Mutations at the interface between a nanobody and a DUF6985 protein

The target is a DUF6985 domain-containing protein from Gammaproteobacteria, and the sequence used may represent a single domain of it.

Target sequence: MDVADNIIEQLEKVGNDLEGEVIFPVLGNNVLLTLGLSGTGVVEPAHKESINWLHNNIKNLFPIIEKAVFNYYISVLPDYHLGLEEYAEELMPKIHDPEQVWNHVIDPGVFIFPEEEGGETHIEFECTFDVEHGLRVIFKNGKLIKVGLE

Starting binder, a 126-residue nanobody (VHH): QVQLVESGGGLVQAGGSLRLSCAVSGRTVGILAMGWFRQAPGKEREFVATIRLIRDRTLYADSVKGRFTISRDTAKNMVFLQMNSLKIEDTALYYCAVTLVTSRSNGRPLENVDYWGQGTQVTVSS

Predicted structure:
């Protein structure tokens, strides 16, 4: 049984999705995985491919993800500091080492969209500086296409 | 620093409904989750419901699933608990609770409550 099949067995139906906490290399031992289902309500081959792809590639992608998330953090810092006011240093300090970004970009989850909704894989993070929106690292066709709010 | 003021408690007949409100003020920056706990006389405080600010994800105690709904108003920094189909065993002092994002450990939301309200009494009569 491949990795995707074993992971999918652990998921539960919640609304129009399957979800559960699973292990992904690098990302952690309690990663919330959500599979968005199409109108058919069933797992697609593309869901399995994306799970296996992420599982196999996340270690090699991590330095690219880290740099992209760090660049995003620095680029949006002035705007967030306006709203954070006296809590800015606590919740979103100026950092210089990309690996420090993980002190403020935390708790990764994975959402895999069905093909009819674009077939993207989103790595979703909570952020100490943006508890309502977090941030997403978005992949399509094996390529990082966006870091941002959606 | 975070101040929580509950309202909406009262006396209601079994099968009835109530809506609790909690106004959040003071420090509102960095709130990760809000929720409700309750404490009946002679019992320990127990979890009722939580809502995480990220995508408004909710979690409910089994005893209230399908009857209670937690929600919030982002613009007004308010959290609500709509309680339907009330039972005598729902009688309790209901507390609003808040967890800050910096207090987050490896546990689930509201496992570490940073701030409590004073409570609002809900009494369900037969």

The site on the target is largely acidic. It centres on a strand and loop running from E124 to G134, where E124, E126 and E132 lie alongside T128, V131 and H133. It extends to I106 and D107, to a patch around Y87 and E90, and to strand residues including E21 and L32. Numbering is sequential along each chain and follows no antibody scheme. All structures and binding outcomes described here are computed, not measured.

In the starting model, the binder's CDR1 lies against target Y87, CDR2 meets the stretch from E124 to E132 and reaches across to E19 and L32, and CDR3 contacts E21, D107, T128 and V131. Framework R72 forms a salt bridge with target E132. Each candidate is made from, and compared with, the best design so far, called the parent. All mutations are in the binder.

Candidate 1. The binder with R104K is predicted to roughly match the parent. In CDR3, R104 rests against target D107 and forms a salt bridge with it. Lysine keeps the positive charge but makes no lasting contact with the target. Since losing the salt bridge has little apparent cost, it probably contributes little. The parent is kept.

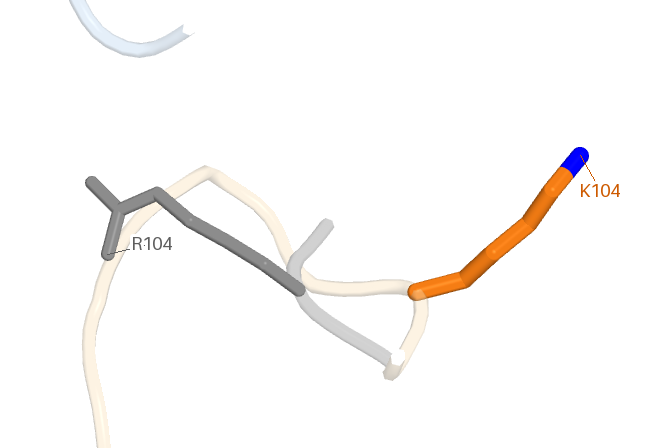
R104K, with the old binder laid onto the new pose, the old side chain in gray and the new one in orange; target residues, blue in the close-ups, are here too distant to be drawn. These views use one predicted model apiece and draw its polar contacts as dashes; the text follows the consensus of the predictions, so the two can differ.

Candidate 2. It would seem that I31L and R104T together leave predicted affinity for the target lower. In the parent, CDR1 residue I31 only grazes target V131, while R104 pairs with target D107. The mutant cannot be placed reliably on the target, so its contacts offer no explanation, and the loss cannot be assigned to either mutation. Neither is retained.

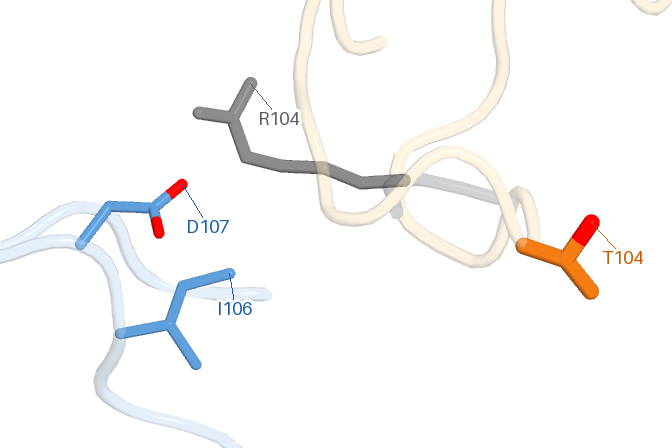
R104T near target I106 and D107, with the variant laid onto the parent's pose.

Candidate 3. This binder carries G30W and is predicted to underperform the parent by a wide margin. G30 in CDR1 lies just within reach of target L91 and V131, and the tryptophan variant has no dependable binding pose. A bulky indole may not fit where glycine approaches the surface, or the loop may need a backbone conformation that glycine adopts more easily. G30 stays.

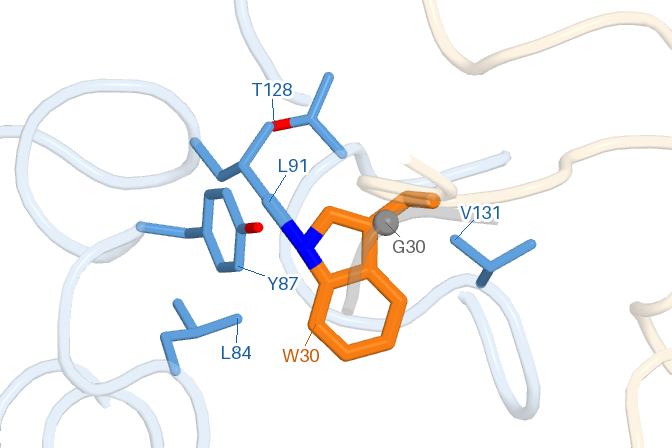
G30W with target L84, Y87, L91, T128 and V131.

Candidate 4. With R55N, the modelled hold of the binder on the target loosens. R55 in CDR2 forms a salt bridge with target E124, although it also sits near the like charge of target R136. The shorter, neutral asparagine only brushes target E132, and the bridge from binder R57 to target E19 disappears too. The pairing with E124 appears to be worth more than any relief from repulsion, and R55 is kept.

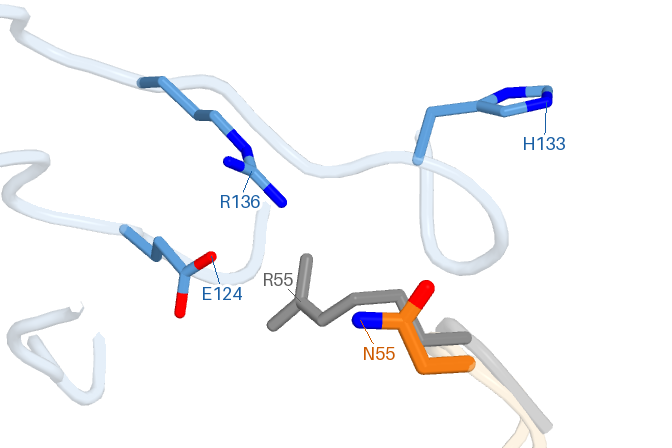
R55N with target E124, H133 and R136.

Candidate 5. The binder with R27H is expected to bind less well than the parent. R27 in CDR1 lies against target Y87 and forms a salt bridge with target E90. Histidine keeps the Y87 contact and adds a hydrogen bond to it, while binder I54 gains contact with target H133. However, histidine is shorter and mostly uncharged, and the new contacts apparently do not make up for the missing E90 bridge. The mutation is dropped.

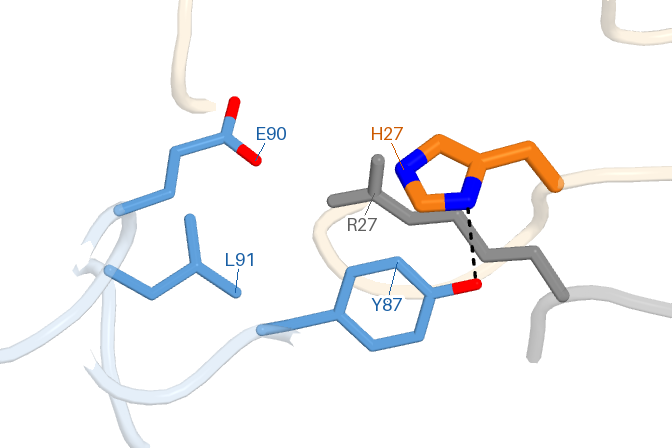
R27H with target Y87, E90 and L91.

Candidate 6. R104I would seem to leave computed affinity about where it was. Isoleucine gives up the salt bridge to target D107 for a glancing contact with target I106, and binder R57 again loses its bridge to target E19. As with lysine, the result suggests that the D107 pairing is dispensable, and it casts similar doubt on the value of the E19 pairing. The parent is unchanged.

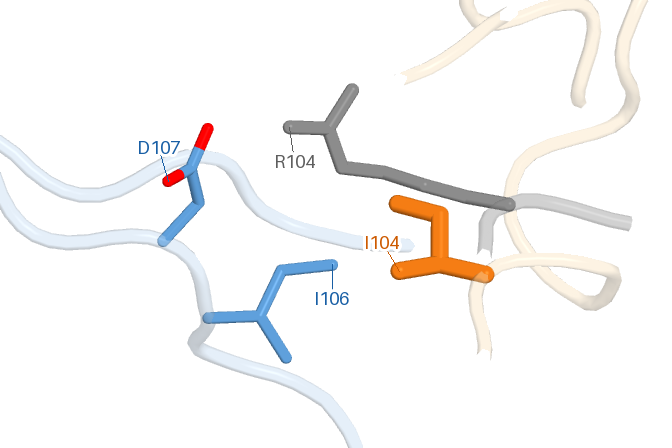
R104I with target I106 and D107.

Candidate 7. Here the binder carries R52N and R104L, and its predicted binding falls far below the parent's. The replaced arginines form salt bridges in the parent, R52 in CDR2 with target E126 and R104 with target D107. No reliable pose emerges for the mutant. Because position 104 tolerates lysine and isoleucine, loss of R52 is the likelier cause, but R52N is not tested alone. Both mutations are discarded.

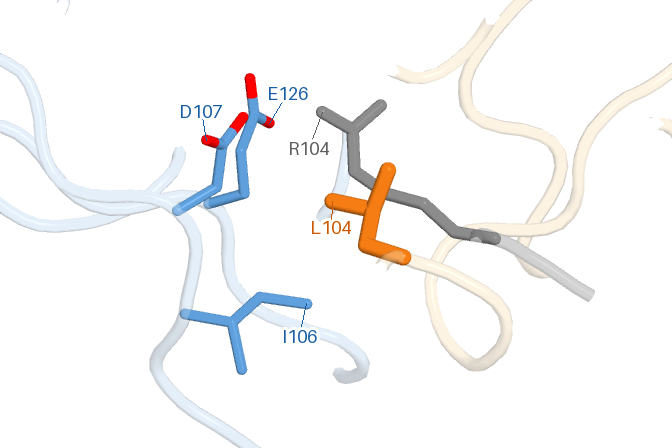
R104L with target I106, D107 and E126.

Candidate 8. With L53F and S105V, the predicted hold on the target tightens. L53 in CDR2 sits against target V131 and E132, whereas phenylalanine touches them only lightly in this model. Position 105 in CDR3 makes no persistent target contact as either serine or valine, and binder R108 loses its salt bridge to target E21. These contacts do not explain the gain, and neither mutation can be credited separately. Both are carried forward in the new parent.

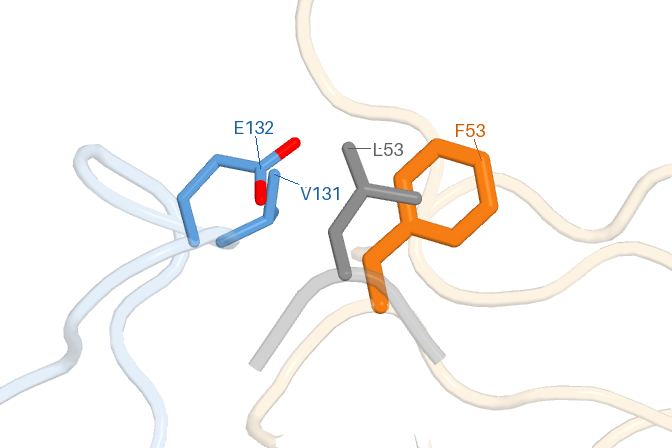
L53F with target V131 and E132.

Candidate 9. The binder with R57V is predicted to underperform the parent. R57 in CDR2 forms a salt bridge with target E19 and lies against target L32. Valine makes neither contact, probably because it is too short to reach, and a new contact between binder I54 and target H133 does not appear to compensate. R57 is kept.

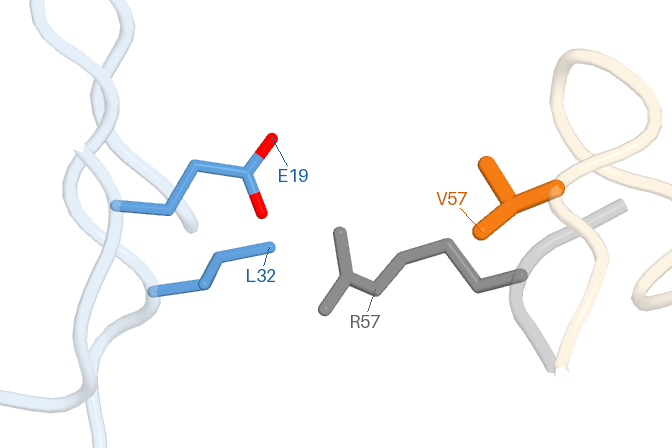
R57V with target E19 and L32.

Candidate 10. It would seem that I54F leaves modelled affinity higher. I54 in CDR2 rests against target E126, and its backbone forms a hydrogen bond with that of target V131. Phenylalanine keeps the E126 contact and extends to target H133, although the backbone bond is not seen in this model. The broad, flat ring plausibly covers this part of the target loop better than a branched aliphatic side chain does. This candidate becomes the parent.

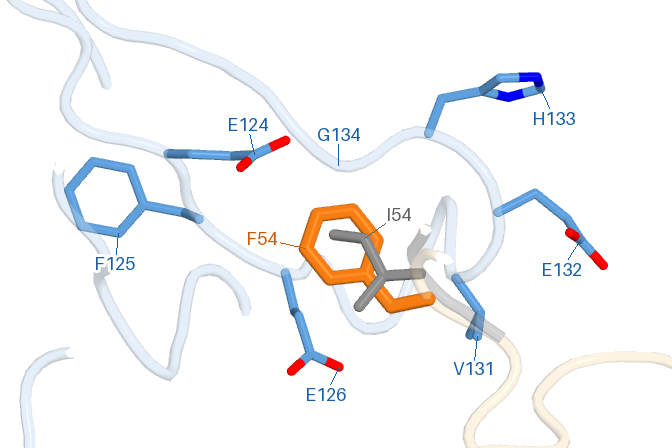
I54F with target E124, F125, E126 and V131 through G134.

Candidate 11. This candidate carries R27K and is computed to bind the target less well than the parent. Lysine preserves both the contact with target Y87 and the salt bridge with target E90, but a hydrogen bond from T102 in the binder's CDR3 to E90 is lost. Positive charge alone therefore seems insufficient here. The longer reach and planar guanidinium group of arginine may suit the patch better than either lysine or histidine. R27 stays.

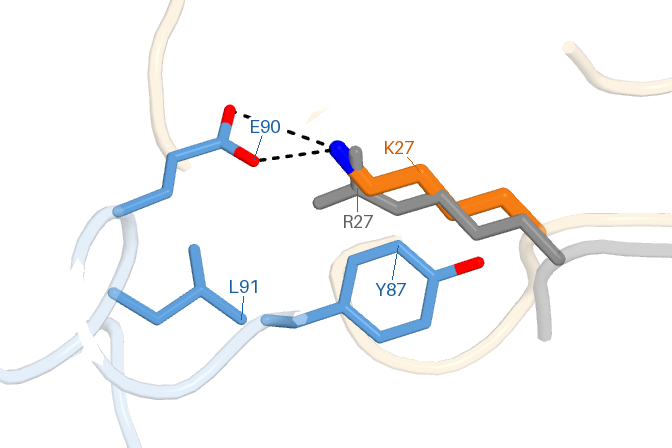
R27K with target Y87, E90 and L91.

Candidate 12. With T58R, the predicted hold on the target is essentially unchanged. Neither threonine nor arginine at this CDR2 position engages the target consistently. Even against an acidic surface, an added positive charge seems to offer little when it has no partner. The mutation is not adopted.

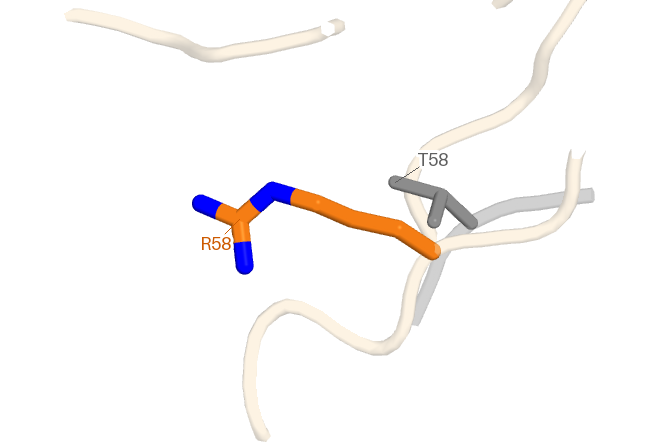
T58R, with no target residue close enough to be drawn.

Candidate 13. The binder with F54R is expected to bind about as well as the parent. Like phenylalanine, arginine lies against target E126 and H133. It also contacts target E132, forms a salt bridge with E126 and shows the backbone hydrogen bond to target V131, while binder T102 loses its hydrogen bond to target E90. That loss, or the cost of ordering and desolvating a flexible charged side chain, may offset the additions. F54 is retained.

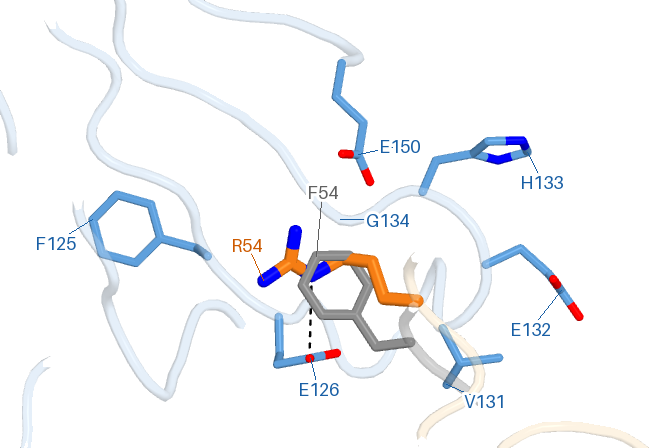
F54R with target F125, E126, V131 through G134, and E150.

Candidate 14. V101I and R104N together appear to leave predicted affinity about where it was. V101 in CDR3 sits against target T128 and V131, and the larger isoleucine keeps these contacts while reaching target I106. R104, which in this parent touches target I106 and pairs with target D107, gives way to an asparagine that hydrogen bonds to D107. Binder R57 regains its bridge to target E19. The mutations may each be neutral or may cancel one another, and neither is carried forward.

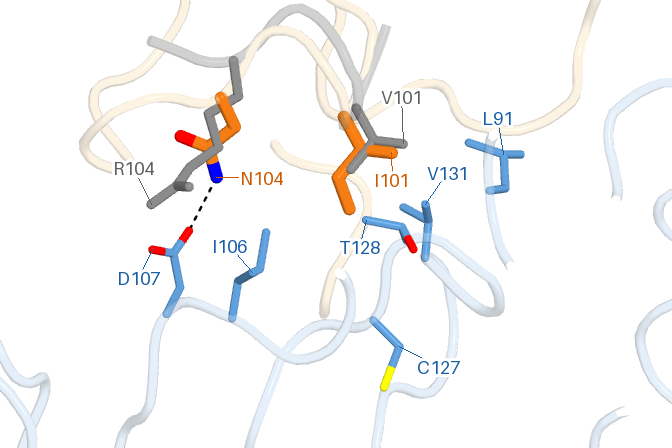
V101I and R104N with target L91, I106, D107, C127, T128 and V131.

Candidate 15. Here the binder carries R57S and is predicted to fall short of the parent in binding. In this parent, R57 lies against target L32 without a salt bridge to target E19, and serine has no stable contact with the target. Taken with the valine result, this suggests that the reach of the long arginine side chain to L32 matters even without the charge pairing. R57 is again kept.

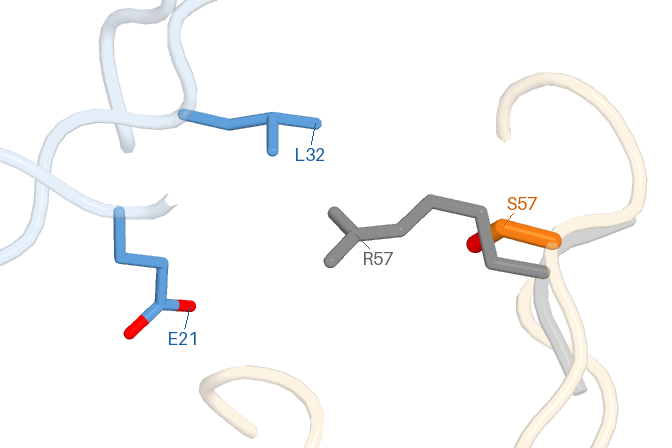
R57S with target E21 and L32.

Candidate 16. With L32N, in the binder's CDR1, the computed hold on the target tightens. Leucine makes only marginal contact with target E126. Asparagine, of similar shape but polar, forms a hydrogen bond with E126 and settles against target V131. The likely benefit is that a carboxylate at the interface now faces a hydrogen bond donor in place of a hydrocarbon. The mutation is retained.

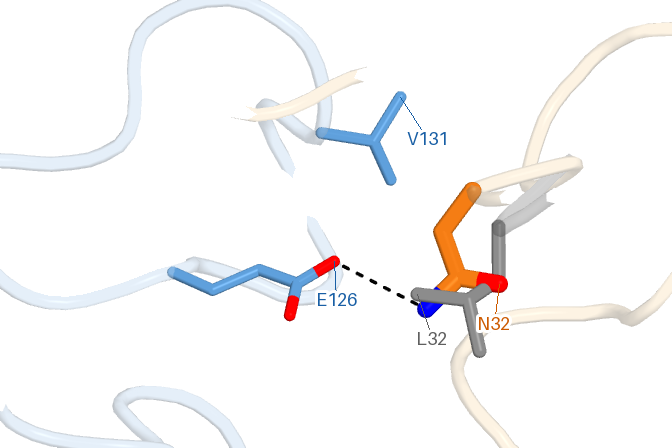
Binder mutation L32N with target E126 and V131.

The best design overall is candidate 16, which combines L32N, L53F, I54F and S105V. It is predicted to bind far better than the starting nanobody, and its interface is modelled with confidence.

Final sequence: QVQLVESGGGLVQAGGSLRLSCAVSGRTVGINAMGWFRQAPGKEREFVATIRFFRDRTLYADSVKGRFTISRDTAKNMVFLQMNSLKIEDTALYYCAVTLVTSRVNGRPLENVDYWGQGTQVTVSS

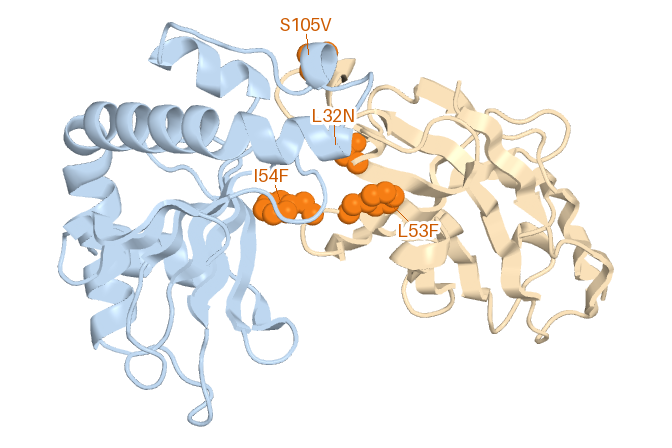
The whole final complex, with the target in pale blue, the binder in pale orange and the side chains that differ from the start as orange spheres.

For this target, the predictions favor a binder that covers the stretch from E124 to G134 and meets its acidic groups with well-placed partners. In the final model, binder F54 lies against target F125, E126, H133 and G134 and makes the backbone hydrogen bond to V131. A large side chain suits this position, with arginine doing about as well as phenylalanine. A small polar donor is favored at binder position 32, facing target E126, and binder V101 supplies nonpolar contact with target T128 and V131. Binder F53 rests against target E132, but is supported only in combination with V105.

Arginines carry much of the remaining modelled interface. Binder R27 meets target E90 and shares Y87 with binder V29, while R55 pairs with target E124 and R57 reaches target L32. Every replacement tried for these arginines lowers predicted binding. Binder R52, which finally bridges target D107 and E126, probably matters as well, whereas the pairing of R72 with target E132 is untested. Binder position 104 is comparatively tolerant. The predictions argue against shortening the arginines at binder positions 27, 55 and 57 or putting a bulky residue in place of G30, and they show no gain from a positive charge that lacks a partner on the target.